Mutations in a minibinder against ribosomal protein uL10

The target is large ribosomal subunit protein uL10 from Pseudomonadota.

Target sequence: MSLNIEQKKAIVSELAAVAAGSPSLIAAEYRGLTVSEMTDLRKKARDQGIYVKVVRNTLARRAFSGTGFECIKDGLSGPLLLAFSSAEPGAAAKVMRDFAKTNEKLIIKLVVLDGKAFAAADIEKVANIPSLSQARSMFLGLLQAPLGKFVRVLSEPEAKFLRLLAAKRDQQQAA

Starting binder sequence: KVGEPFERIMNMIFKQVGDSPDIQIYVVRKFGRFFSDMFRELGMEEPARQIERMAERMVRELQ

In silico complex, binder last:
Amino acid sequence: MSLNIEQKKAIVSELAAVAAGSPSLIAAEYRGLTVSEMTDLRKKARDQGIYVKVVRNTLARRAFSGTGFECIKDGLSGPLLLAFSSAEPGAAAKVMRDFAKTNEKLIIKLVVLDGKAFAAADIEKVANIPSLSQARSMFLGLLQAPLGKFVRVLSEPEAKFLRLLAAKRDQQQAA
Amino acid sequence: KVGEPFERIMNMIFKQVGDSPDIQIYVVRKFGRFFSDMFRELGMEEPARQIERMAERMVRELQ
């Protein structure tokens, strides 16, 4: 009996730690999903670096107390599937939205960004947020796009910075 | 000098995500932190501060 309490405490602690490190959360109902469908969702989420956890709402309420996700405590009903985005701002939304389009049993309930709750319909807007890599590429493109005119505006530190960013990007991609 | 390119990128992203001010504020804060940290990792403190100032301005304007 006490071991079950210790196990529940461990689950709450793990969930709270993940929540603290995540910019966003998608909560969904998952009743009717088969084991095969759930495995497929977890695989797709893992490929995008998204932490997916099925939790009972009582444990989730305990884990989210005192966190930026406290706003969802009153909206929780029944068992929930939670998807946390680790680094990419829209990745969890994309995975969950895409899966829900092909599987009606996954029903998006809530989207949370930086402690603010958004309606399920807002998942489309969040899913359209570009990746950090895409944003970096767009930024580099703007700094370099008007090359002839832009040379007059760029200083040596900025030009060196662009070369360093390109080298760092290539290193990260090669890994 | 990097504030203006940052603002342009944010406005391009706003066209992708729509006209929700709360989501736009999230975007500005998230990417502002990302680019500011990027410059500081390279030891470029003044560009990082330029990004932070522009992000703060844009958040205020969206509120």

All structures and outcomes here are computed by a structural model, so they are plausible but have not been measured.

The first variant makes M44I in a binder loop, where methionine rests against target P157 and F161. Computed binding is essentially unchanged, and the starting design remains the running best. Isoleucine only grazes target E158, and binder M38 loses target F161, but binder I51 reaches target F139, which may offset the losses.

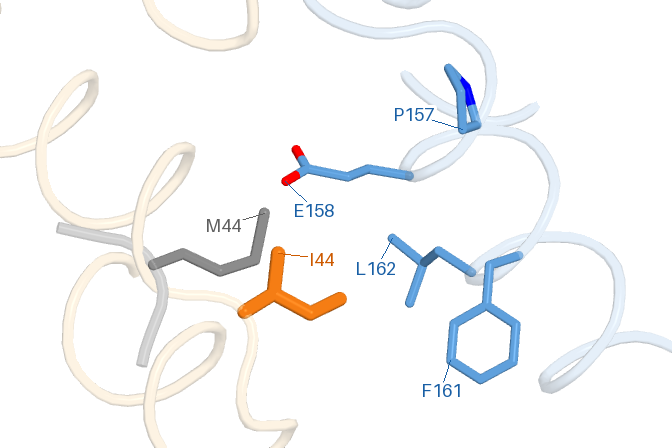
M44I beside target P157, E158 and F161, with the old side chain gray, the new one orange and target residues blue. These views use one predicted model apiece and draw its polar contacts as dashes; the text follows the consensus of the predictions, so the two can differ.

K30R changes a lysine in the binder's second helix that only brushes target P23 and A87. The mutation is predicted to boost binding and joins the running best. Arginine forms a salt bridge with target E88, hydrogen bonds to the A87 backbone and lies against P89 and L132. Its longer reach and broad guanidinium group probably let it combine polar contacts with packing.

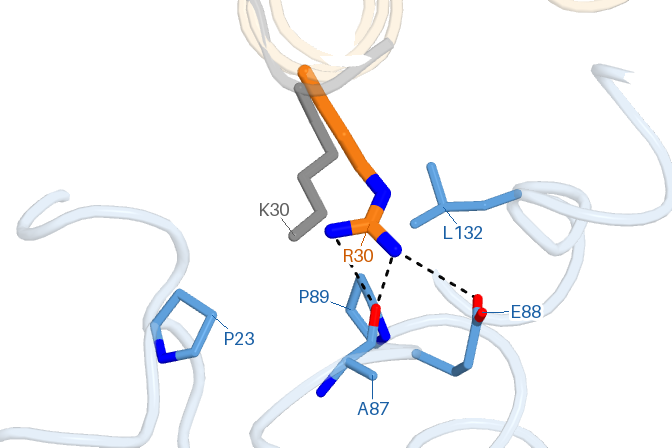
K30R with target A87, E88, P89 and L132.

In the binder's first helix, M12L replaces a methionine that touches target M138. The modelled interaction holds level, and the mutation is not kept. Leucine meets the same residue, suggesting that either nonpolar shape serves here.

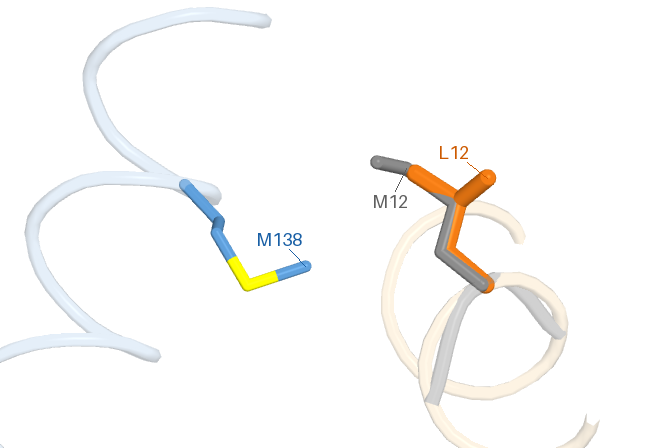
M12L next to target M138.

V17E puts an acid in place of a first-helix valine nestled against target N128 and I129. Computed binding goes down sharply, so valine stays. Glutamate touches target K125 and hydrogen bonds to N128 but leaves I129. Binder Y26 also loses that isoleucine, and binder Q16 loses its backbone hydrogen bond to target N128. The new polar contacts apparently cannot repay the disrupted packing.

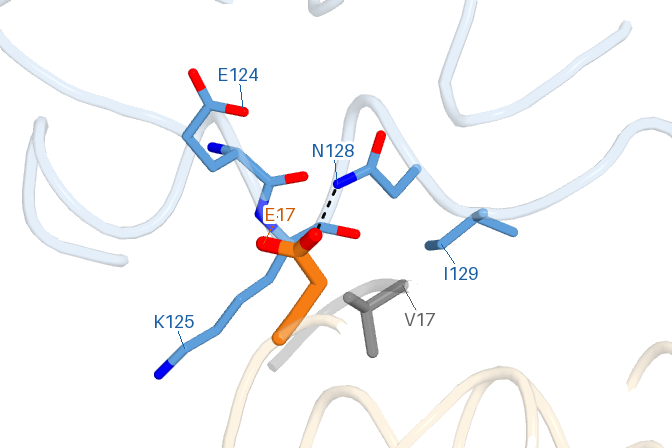
V17E among target K125, N128 and I129.

F39Y adds a hydroxyl to a second-helix ring that contacts target F139 and F161. The modelled interaction gets stronger, and this variant becomes the running best. Tyrosine keeps target F139, while F161 loses contact with it and with binder M38 and L42. No new hydrogen bond to the target appears, and the contacts do not explain the gain.

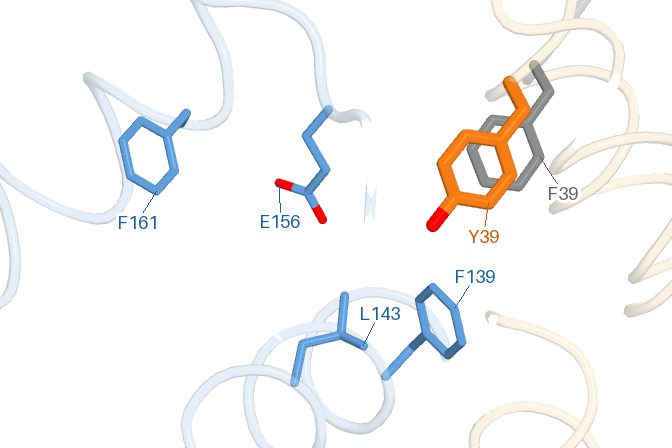
F39Y with target F139, L143 and F161.

V17Y returns to the binder valine beside target N128 and I129, this time with an aromatic ring. It is predicted to diminish binding greatly and is set aside. Tyrosine lies against target K125 instead, and target I129 loses binder F31 while gaining binder I23. Both replacements at position 17 are larger and more polar than valine, so the site probably suits a compact, nonpolar side chain.

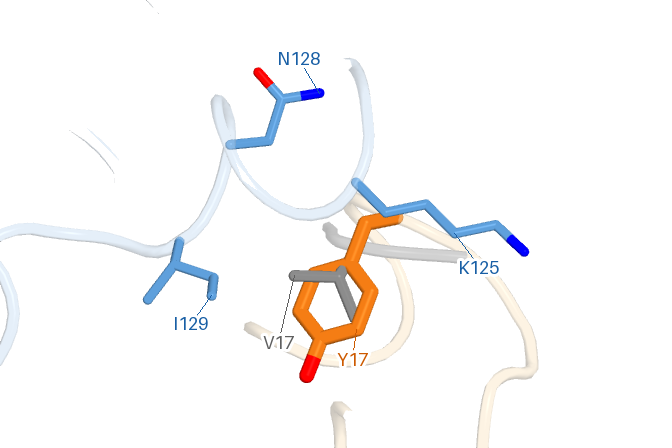
V17Y near target K125, N128 and I129.

F31M and F35M together replace two rings in the binder's second helix. F31 sits among target I129, P130, L132 and A135, and F35 covers target A135, R136 and F139. The modelled interaction gets much weaker, and neither mutation is kept. Binder M31 retains only target L132 and A135, and M35 only target F139. Flexible methionines probably cover this largely nonpolar surface less well than broad rings, though the pair does not show how the cost divides.

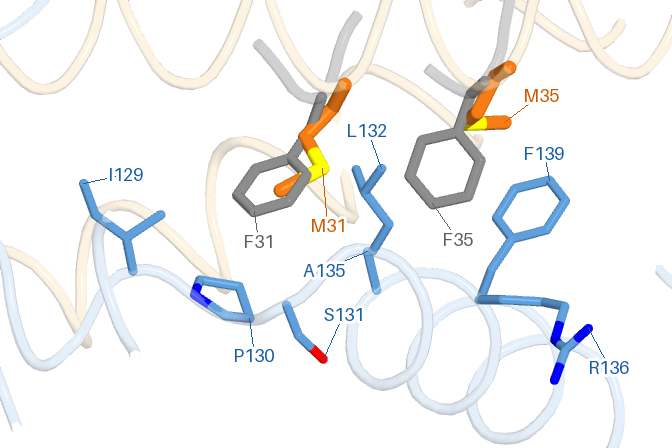
F31M and F35M with target I129, P130, L132, A135, R136 and F139.

The next variant makes F35M alone, removing the ring over target A135, R136 and F139. Computed binding goes down, so phenylalanine remains. Methionine reaches target A135 and F139 but not R136, and binder F31 slips off target I129. The ring at 35 thus seems useful in itself, and the steeper fall of the double mutation suggests that F31 contributes too.

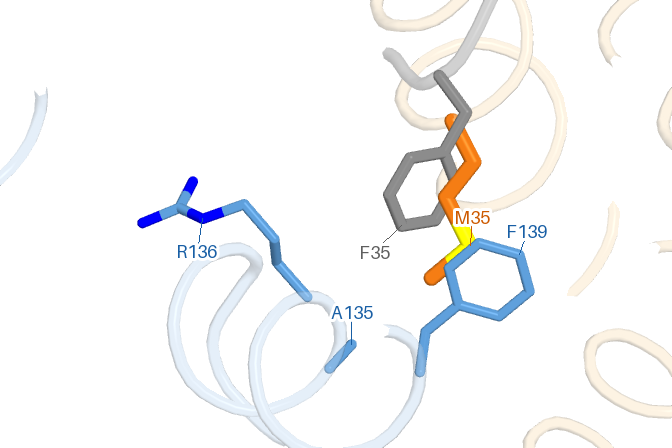
F35M against target A135, R136 and F139.

P5D is paired with F31Y. The first-helix proline contacts target F139 and L143, and the phenylalanine contacts target I129, P130, L132 and A135. Together they are predicted to diminish binding, leaving the running best as it is. Tyrosine hydrogen bonds to the target P130 backbone but gives up I129, while aspartate only skims the proline's former partners. Either a charge beside nonpolar residues or the altered ring packing could be responsible.

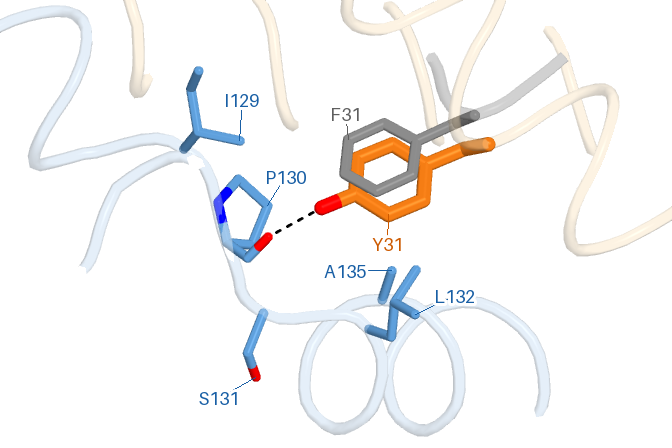
F31Y with target I129, P130, L132 and A135.

K1Y and M38D change the binder's first residue, which has no stable target contact in the running best, and a second-helix methionine that lightly touches target F139. The modelled interaction weakens, and both are dropped. Tyrosine finds no lasting partner, while aspartate forms a salt bridge with target R136. Binder Y26 gains hydrogen bonds, but binder R30 loses its bridge to target E88 and its packing against L132, which may outweigh the additions.

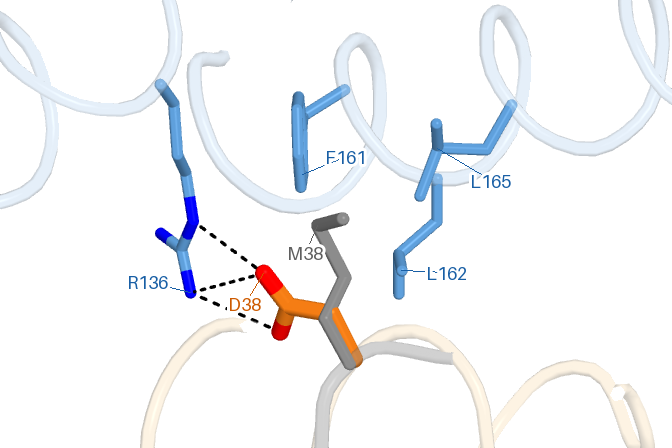
M38D near target R136 and F161, with the old binder laid onto the new pose.

F6D replaces a first-helix phenylalanine that makes only glancing contact with target F139. Computed binding falls steeply, and F6 is retained. Aspartate has no stable target partner, and the binder shifts. Binder P5 loses target F139 and L143, and binder R8 loses target L142, although binder D19 gains a salt bridge to target K125. The ring may support the binder's own core and so hold the first helix in position.

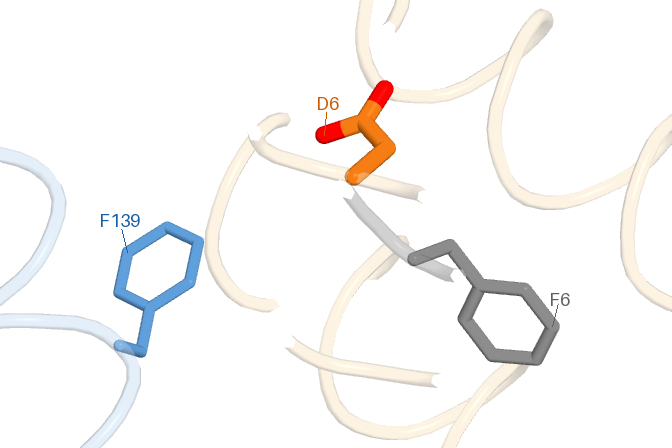
F6D beside target F139.

I23K and F34W both alter the second helix, where I23 touches target F118, D122 and K125, and F34 touches target L132 and R136. This variant is predicted to diminish binding severely and is not carried forward. The model cannot place the binder reliably, so there are no new contacts to interpret. Burying a lysine charge and crowding the interface with tryptophan are both possible causes.

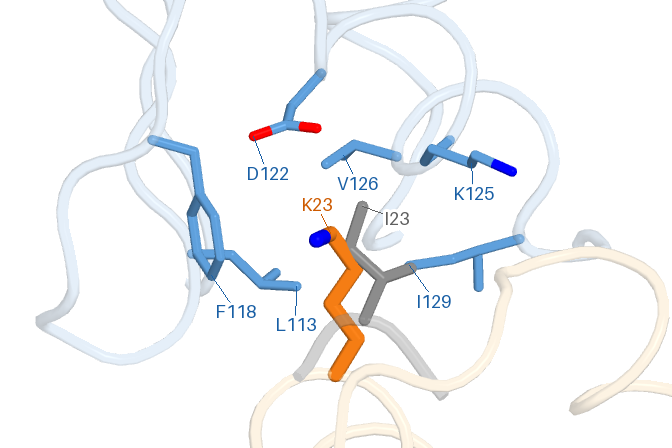
I23K with target F118, D122 and K125.

P5W and L42W introduce two tryptophans. Binder P5 lies against target F139 and L143, whereas binder L42, in the second helix, has no persistent target contact at this stage. The modelled interaction gets weaker, so the running best stands. W42 reaches target F161, and W5 settles against target L142, which binder R8 no longer touches. As with P5D, losing the proline's packing may matter, but neither variant isolates that position.

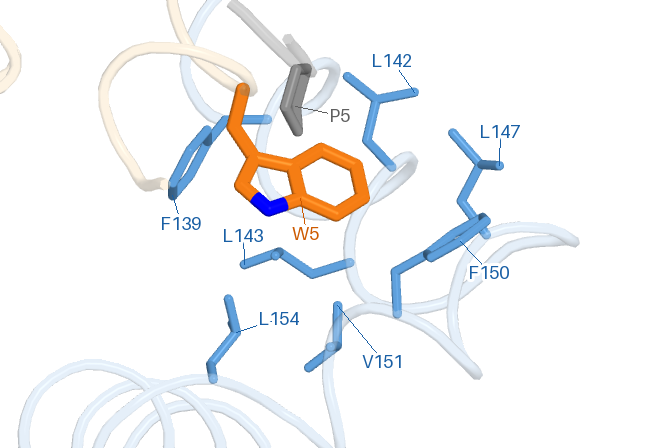
P5W among target F139, L142 and L143.

K1S comes with I9L. The terminal lysine has no steady partner, and the first-helix isoleucine contacts target M138, F139 and L142. Computed binding goes up, and both mutations enter the running best. Serine makes backbone hydrogen bonds with target S155 and E158, while leucine keeps target M138 and F139. Binder V2, M12 and M38 pick up target E158, L142 and F161, respectively. An anchored terminus, a better seated helix or both could account for the gain.

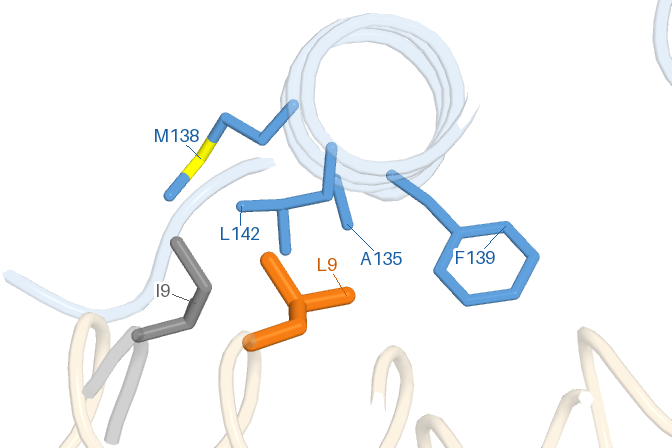
I9L with target M138, F139 and L142.

E4L and M12K alter the first helix, where E4 forms a salt bridge with target R152 and M12 touches target M138 and L142. Predicted binding hardly moves, and neither is adopted. Leucine loses the bridge and finds no stable contact, while lysine keeps both of methionine's partners, probably through its hydrocarbon stem. Unless the two effects cancel, the bridge seems to add little.

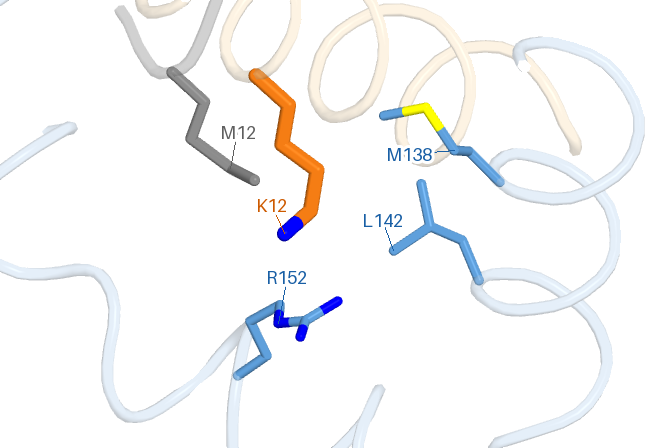
M12K near target M138, L142 and R152.

R8M removes the charge of a first-helix arginine that rests against target L142 and F150, close to the likewise positive target R152. The modelled interaction is about as strong as before, so arginine stays. Methionine holds only target L142, and binder S1 loses its hydrogen bond to target S155. Relief of charge repulsion may balance the lost contacts.

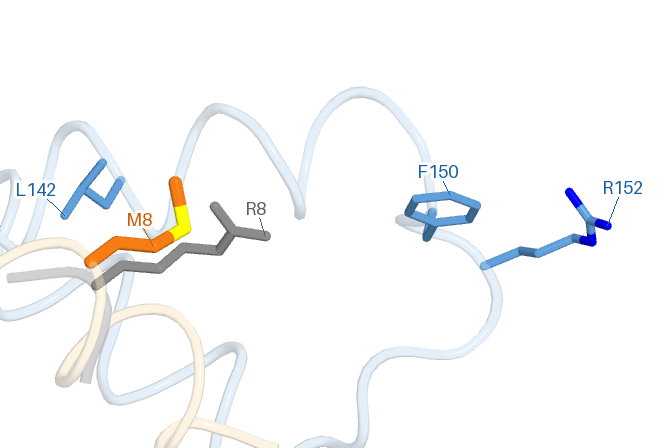
R8M with target L142, F150 and R152.

R8E reverses the charge of the same binder arginine, beside target L142, F150 and R152. Computed binding again shows no real change, and the running best is retained. Glutamate touches target L142 but forms no salt bridge with R152. Positive, neutral and negative side chains fare alike, which suggests that charge matters little here.

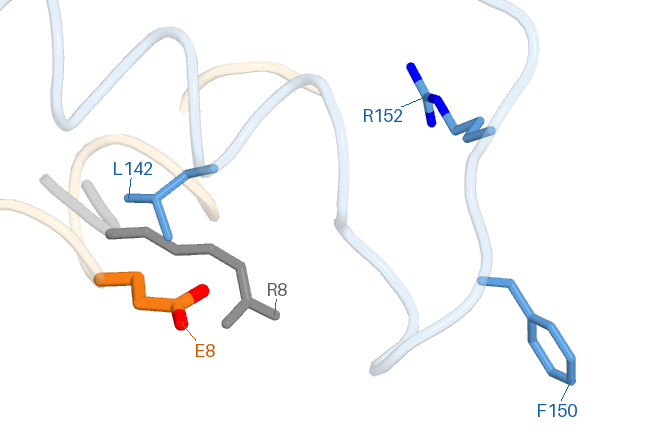
R8E with target L142, F150 and R152.

The best design overall carries K1S, I9L, K30R and F39Y. It is predicted to bind far more strongly than the starting design, and its interface is modelled with confidence.

Final binder sequence: SVGEPFERLMNMIFKQVGDSPDIQIYVVRRFGRFFSDMYRELGMEEPARQIERMAERMVRELQ

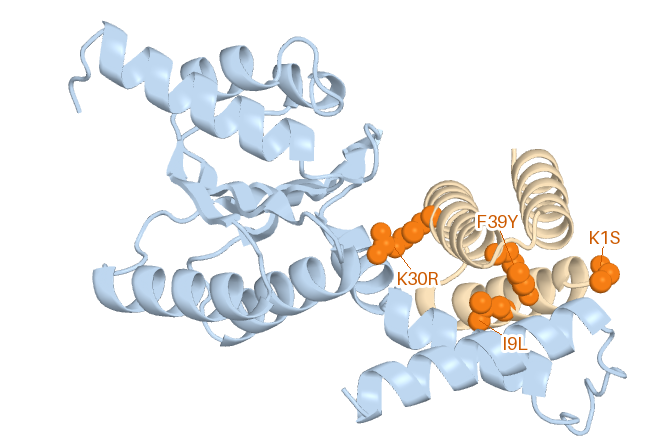
The final complex, with the target pale blue, the binder pale orange and side chains that differ from the start as orange spheres.

The predictions favor a binder that covers the target's nonpolar stretch from I129 to L143 with two helices. On the binder's second helix, they favor phenylalanines at 31 and 35, tyrosine at 39 against target F139 and F161, and arginine at 30 to reach target A87 and E88. Binder I23 and F34 are worth keeping, though they are tested only together. Binder D22 and Y26 extend the interface toward target K116 and L113 but are never varied.

On the binder's first helix, the predictions favor a small nonpolar residue at 17, phenylalanine at 6 despite its scant target contact, and probably proline at 5. Leucine at 9 is favored in combination with serine at the terminus. Binder positions 8, 12 and 44 tolerate the substitutions tried. The changes to avoid are an acid at 6, a charged or bulky residue at 17, and methionine in place of the central rings. New hydrogen bonds and salt bridges appear to help predicted binding when the surrounding packing largely survives, and not when they come at its expense.